Client: My target is a bacterial helix-turn-helix conjugative transposon-like domain-containing protein: MNETTANTPHIQGGKGLLPYPVIVSAVSGDVDAMNTVLKYYEGYINTLSTRTMYDETGCPHPWLDMELRRRLETKLIITVMTFNVA

My starting nanobody, numbered sequentially rather than by an antibody scheme, is: QVQLVESGGGLVQPGGSLRLSCAASGFPIGLLDVNWYRQVPGQGLEWVTSIKLFDLTSYADSVKGRFTVSRDNPKSTVSLQMNSLKPEDTGVYYCMAGPPFGPDPQHWGQGTQVTVSS

Here is the predicted structure of the unmutated complex.
């Protein structure tokens, strides 16, 4: 591999911005690139999709709303697909 | 590398309106959290409003109901509509953008002056 692998973070949920080539590939319809984008934002989406449910004693319990999660993933995909690369 | 440029500042009478724009290049603005800050004379930087991933918005109490933030992903811009302006809104307005789950890296524009004076 070339210089990109030397200085670009290659971790899920890592710091910094997604590499621009990944975004370009995702805009062009590359499924693996789009899955990389989804994975990168996965933690953020899960946090927004987690609801608080309270039991009979008033104790809070987290619950992941899978329908909301799916809707947010769809919105993320649309946001990427509307980006003008040129 | 993300670059941000603010525009739309100016001089306006109390009760007037201005629309600020923050134009982004080098990364999709729709994948960033965008914040507006202002430098008010005699007071440090003050947070004004945010538009986060998925267009989740929030406002400082001092501007709620008067300011509206919006984003246009195809144009790569965030706009701040400022209505019912008051002299205390005077300051240099900056946009700042970065990833939604970390403080690094943050990118700042150069600022645009807003002056509200009778």
């Amino acid at each position: 591999m070339n210089e990109t692998t030397a200085n670009t973070p290659h971790i899920q949920g890592g710091k910094g911005l997604l590499p621009y080539p990944v975004i370009v590939s995702a805009v062009s319809g590359d499924v693996d690139a789009m899955n990389t984008v989804l994975k990168y934002y996965e933690g953020y989406i899960n946090t927004l999709s987690t609801r608080t449910m309270y039991d009979e004693t008033g104790c809070p319990h987290p619950w992941l709303d899978m329908e909301l999660r799916r809707r947010l993933e769809t919105k993320l995909i649309i946001t990427v697909m509307t980006f003008n690369v040129a | 590398q993300v670059q941000l440029v603010e525009s739309g500042g100016g001089l306006v009478q109390p009760g007037g309106s201005l629309r600020l724009s923050c134009a982004a290049s080098g990364f999709p603005i729709g994948l960033l959290d965008v914040n507006w800050y202002r430098q008010v004379p005699g007071q440090g930087l003050e947070w004004v409003t945010s538009i986060k991933l998925f267009d989740l918005t929030s406002y400082a109490d001092s501007v709620k109901g008067r300011f509206t933030v919006s984003r246009d992903n195809p144009k790569s811009t965030v706009s701040l509509q400022m209505n019912s302006l008051k002299p205390e809104d005077t300051g240099v307005y900056y946009c700042m953008a970065g990833p939604p789950f970390g403080p690094d890296p943050q990118h700042w524009g150069q600022g645009t002056q807003v002056t509200v004076s009778s």

How does it sit?

Consultant: Against a largely hydrophobic, helical surface. The binder's L31, L53, P100 and F101 gather around the target's Y41 and Y44. Binder F54 lies against target Y44, I45, L48, L72, K75 and L76, while binder F27 and P28 cover target L17, I23 and F83. All structures and binding effects here come from computation, not measurement.

Client: The first round is L53V, in CDR2, where leucine touches both target tyrosines. Would you expect it to help engagement?

Consultant: Yes, it should, and it becomes the current lead. Valine leaves Y41 but stays against Y44 and gains a backbone hydrogen bond to it. The shorter side chain probably lets the loop settle closer.

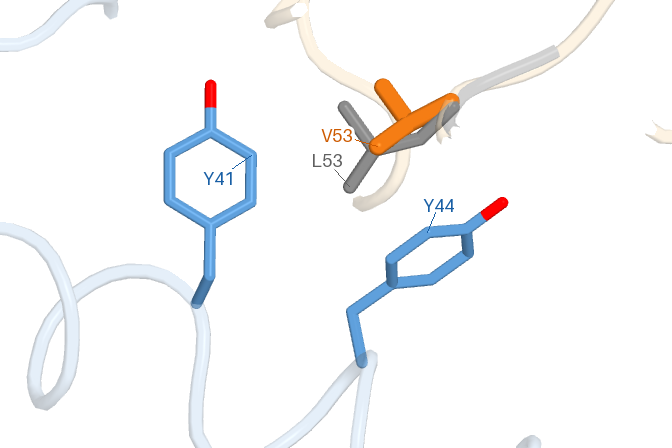
L53V beside target Y41 and Y44, with the old side chain gray, the new orange and the target blue. Here and below, any dashes link polar atoms that lie close in one sampled model; only those that persist from model to model count as bonds in the text.

Client: In CDR1, F27 now covers target L17, L18 and I23; P105 in CDR3 has no stable contact. Would F27L/P105E make the binder better?

Consultant: Probably not; it looks far worse. L27 keeps only L17, which E105 also touches, and V53 loses its hydrogen bond. Reduced hydrophobic coverage may contribute, but neither substitution is isolated.

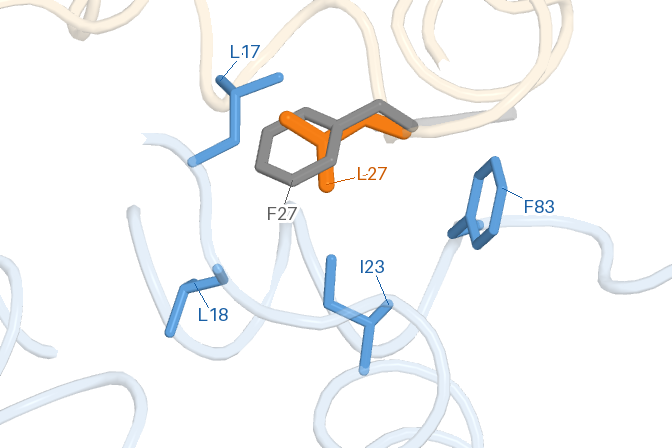
F27L near target L17, L18, I23 and F83, with the old binder overlaid on the new pose.

Client: V53 rests on target Y44. Should I expect V53I to leave binding intact, or change it?

Consultant: Expect a change for the worse. Isoleucine reaches Y41 but forfeits the backbone hydrogen bond, suggesting that one extra carbon holds the loop away.

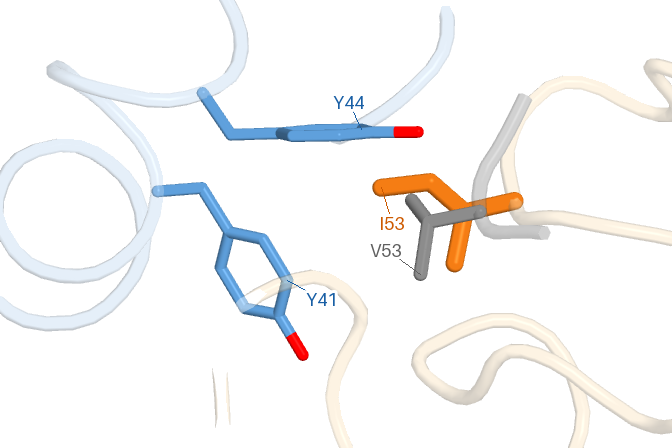
V53I beside target Y41 and Y44.

Client: D33 in CDR1 only grazes target Y44, and P105 makes no lasting contact. How does D33N/P105E fare against the current lead?

Consultant: It is predicted to fare better, and both substitutions carry forward. N33 still grazes Y44, while E105 lies against target L17 and hydrogen-bonds to its backbone. That anchor is a plausible reason, though removing the charge at 33 could also matter.

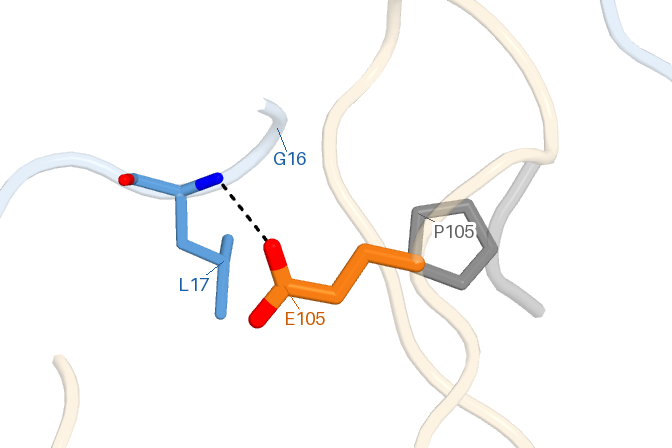
P105E beside target G16 and L17.

Client: Is F27L/V53I predicted to strengthen or weaken binding? F27 covers the target's L17 patch, and V53 bonds to Y44.

Consultant: To weaken it greatly. The pose shifts, L27 merely brushes L17, Y20 and F83, and I53 lacks the hydrogen bond. V53I already looks unfavorable alone, so the leucine's share is unclear.

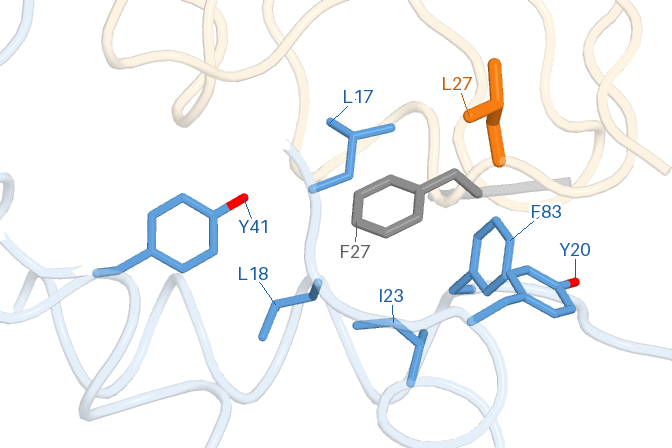
F27L among target L17, L18, Y20, I23, Y41 and F83.

Client: Evaluate F27N/S50H: better, worse or equivalent? It replaces that same phenylalanine and a CDR2 serine with no steady contact.

Consultant: About equivalent in the predictions, so the current lead stays. N27 only skims the patch, H50 makes no steady contact, and binder V2 picks up target L17. Perhaps that compensates; the ring at 27 is apparently not indispensable.

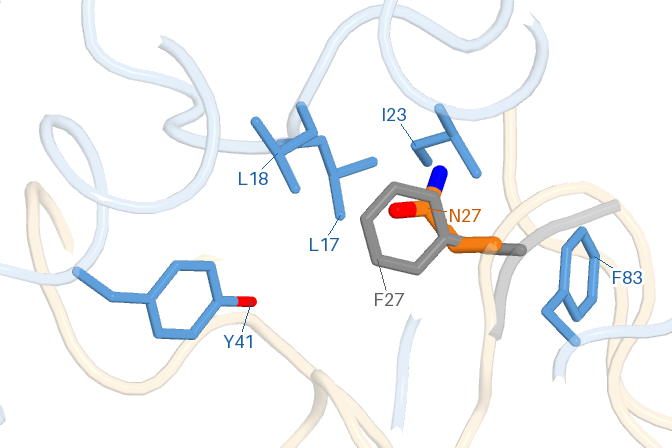
F27N near target L17, L18, I23, Y41 and F83.

Client: L31 in CDR1 touches target Y41, L76, T79 and V80, with a backbone hydrogen bond to Y41. P100 in CDR3 lies against both tyrosines. Would you expect L31D/P100D to help?

Consultant: No, it should hinder engagement severely, and no reliable pose emerges. Burying carboxylates against hydrophobic side chains is probably costly, though either substitution could be responsible.

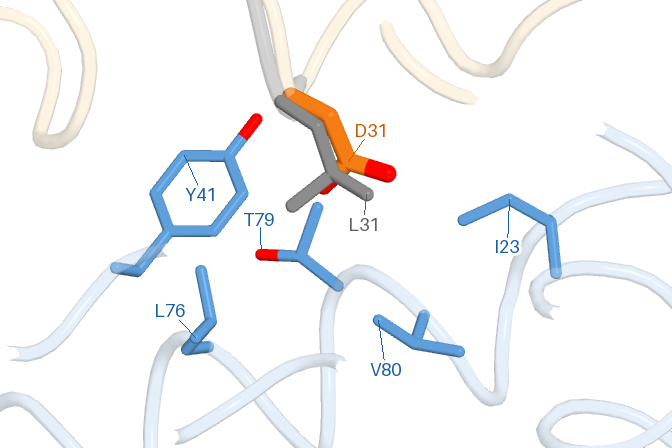
L31D near target I23, Y41, L76, T79 and V80, with the variant overlaid on the earlier pose.

Client: Would V53L/G102R make the binder better? V53 bonds to target Y44, while G102 in CDR3 has no settled contact.

Consultant: Probably not; it looks much worse. L53 regains Y41 but loses the hydrogen bond, and R102 hardly reaches target G16. Binder F54 also leaves Y44. The longer residue at 53 again looks unhelpful, and the arginine may add to the damage.

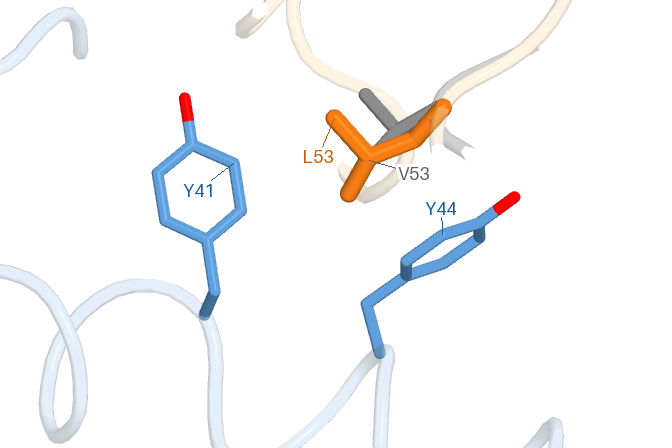
V53L beside target Y41 and Y44.

Client: Should G102V alone, at that non-contacting glycine, leave binding intact or change it?

Consultant: It should change it for the worse. Valine touches target G16, but binder E105 stops resting on L17 and bonds to G16's backbone. In this setting, a side chain at 102 may disturb CDR3's fit.

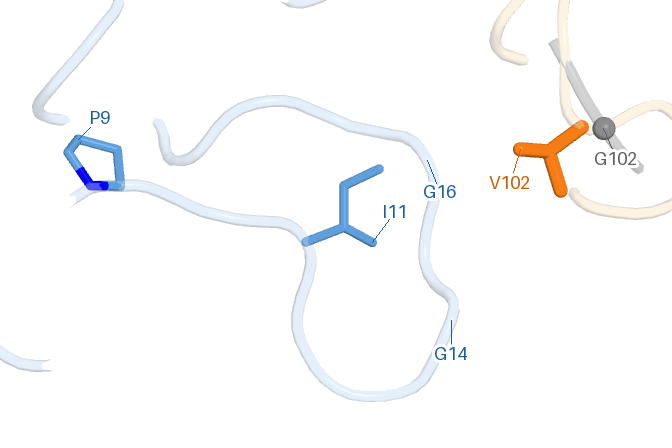
G102V near target P9, I11, G14 and G16.

Client: How does V53I fare now that the current lead carries N33 and E105? The valine still bonds to target Y44.

Consultant: Far worse, by prediction. Isoleucine again trades the hydrogen bond for contact with Y41, reinforcing the inference that this position needs a compact residue.

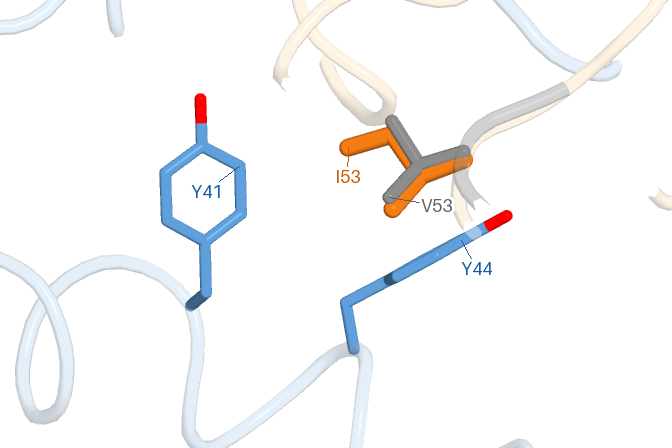
V53I against target Y41 and Y44.

Client: L31 spans target Y41, L76, T79 and V80; N35 in CDR1 has no regular contact. Is L31V/N35I predicted to strengthen or weaken binding?

Consultant: To weaken it. V31 keeps Y41 and its hydrogen bond but loses the others, while I35 gains nothing. Valine may be too short here, although I35 could affect the binder internally.

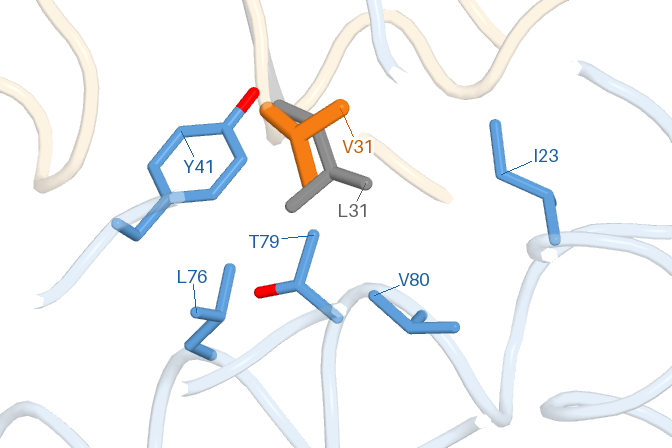
L31V near target I23, Y41, L76, T79 and V80.

Client: Evaluate K52D/V53L. In CDR2, K52 scarcely meets target Y44, to which V53 bonds.

Consultant: A worse binder, as modelled. D52 lies against Y44 and hydrogen-bonds to it, but L53 lacks valine's bond, and binder L56 leaves target L48. The leucine could be masking a useful aspartate.

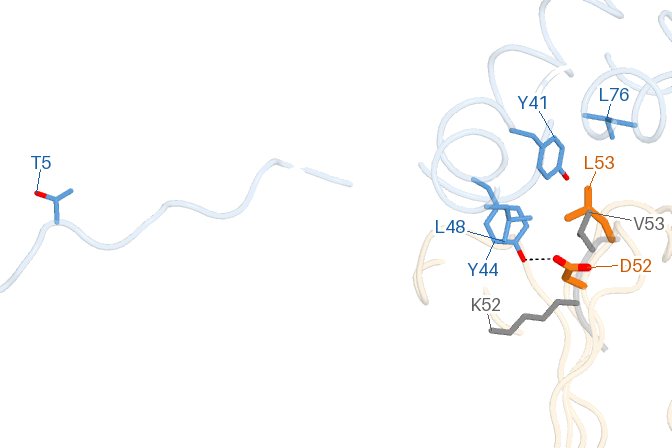
K52D/V53L near target T5, Y41, Y44, L48 and L76.

Client: G26 in CDR1 brushes target Y20, and F27 covers L17, L18 and I23. Would you expect G26L/F27G to help?

Consultant: No, it should hinder engagement. L26 still only brushes Y20, and G27 gives up the patch. Since asparagine is tolerated alongside S50H, losing the ring may not be the whole explanation; moving the glycine could alter the loop.

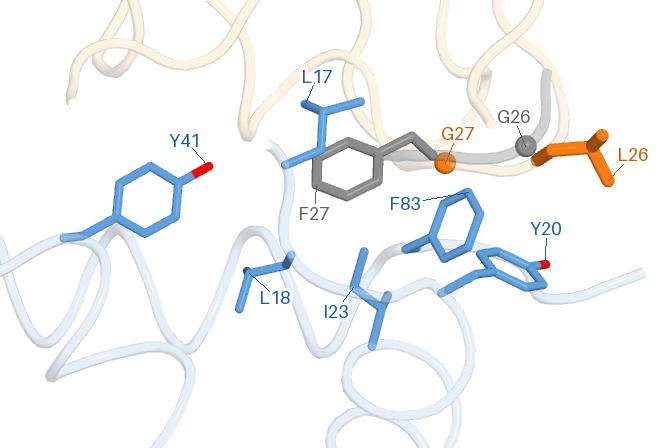
G26L/F27G near target L17, L18, Y20, I23, Y41 and F83.

Client: G102 still has no firm contact. Would G102E make the binder better?

Consultant: Probably not; it looks worse. Glutamate finds no steady partner, and binder E105 again stops resting on target L17, hinting at a disturbed CDR3.

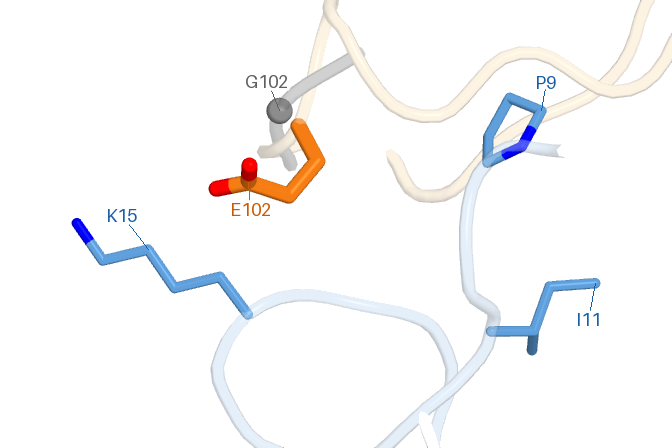
G102E near target P9, I11 and K15.

Client: Should K52D/G102V leave binding intact, or change it? The lysine grazes target Y44, and the glycine has no steady partner.

Consultant: It is predicted to change it for the better, giving a new current lead. D52 hydrogen-bonds to Y44, while V102 skims target G14, G16 and Y40. The pose shifts, moving binder L31 from target L76, T79 and V80 to I23 and F83. Because G102V alone looks worse, the aspartate probably drives the gain, perhaps depending on its partner.

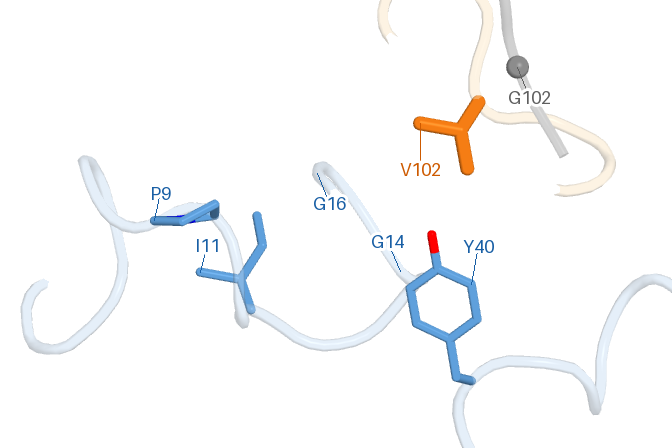
G102V near target P9, I11, G14, G16 and Y40.

Client: How does D52Y fare, given that D52 touches and hydrogen-bonds to target Y44?

Consultant: It is predicted to fare worse. Tyrosine hardly meets Y44, the bond disappears, and binder L31 returns to its earlier partners. A short hydrogen-bond acceptor seems to suit the spot better than a ring.

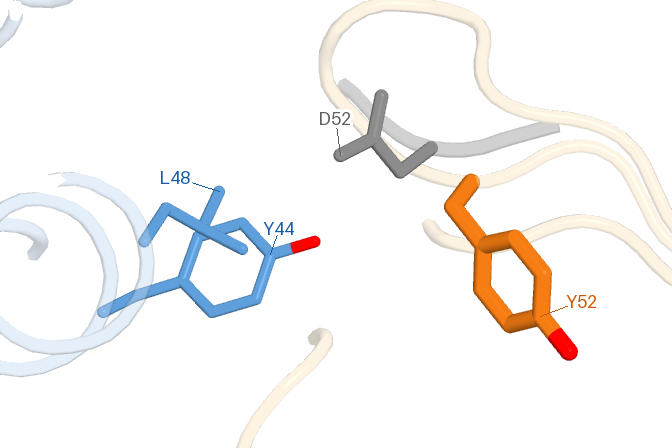
D52Y beside target Y44 and L48.

Client: G26 grazes target Y20, and F101 in CDR3 lies along G43, Y44 and T47. Is G26P/F101H predicted to strengthen or weaken binding?

Consultant: To weaken it. P26 still grazes Y20, while H101 holds no steady contact. The smaller, more polar ring may suit that helix poorly, though proline could also strain CDR1.

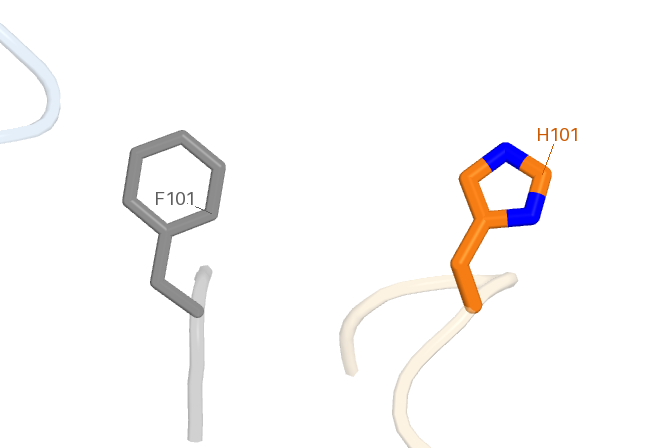
F101H, with the old binder overlaid on the new pose and no target residue close enough to draw.

Client: Evaluate D52F, again replacing the aspartate bonded to target Y44.

Consultant: A far worse binder, by prediction. Phenylalanine cannot make that side-chain hydrogen bond and only brushes Y44, while L31 shifts back as before. The contacts don't explain why it looks poorer than tyrosine.

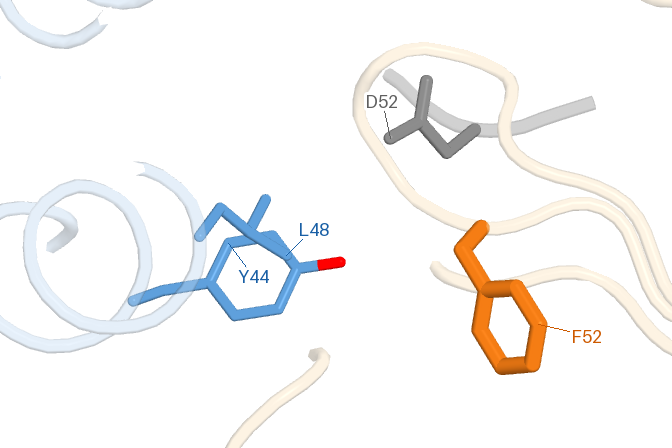
D52F beside target Y44 and L48.

Client: Which design is best overall?

Consultant: The one carrying D33N/K52D/L53V/G102V/P105E, predicted to be far better than the start, with a confidently modelled interface: QVQLVESGGGLVQPGGSLRLSCAASGFPIGLLNVNWYRQVPGQGLEWVTSIDVFDLTSYADSVKGRFTVSRDNPKSTVSLQMNSLKPEDTGVYYCMAGPPFVPDEQHWGQGTQVTVSS

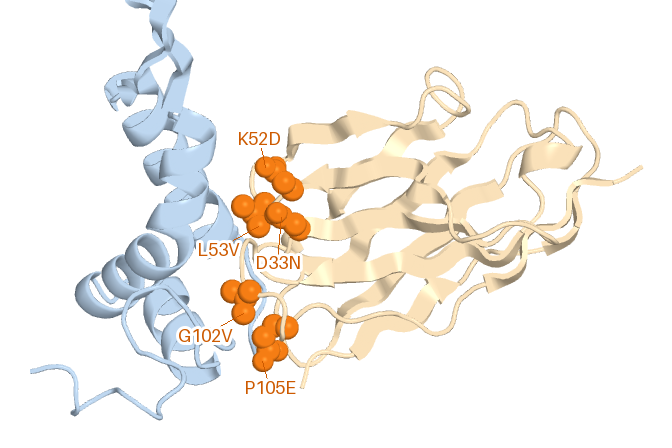
The final complex, with the target pale blue, the binder pale orange and side chains differing from the start as orange spheres.

Client: So what does this target want from a binder?

Consultant: The predictions favor surrounding the target's Y41 and Y44. On the binder, that means a short hydrogen-bond acceptor at 52, a compact valine at 53, and hydrophobic L31, P100 and F101, though those last are only changed in pairs. F54, never varied, covers the neighboring hydrophobic helix surface. At the target's L17 loop, binder V2, F27, P99 and E105 supply contact, with some latitude at 27.

They disfavor aromatic rings at 52, leucine or isoleucine at 53, and aspartates at 31 and 100 together. A side chain at 102 looks unfavorable except for valine paired with D52, so judge that position together with its partners.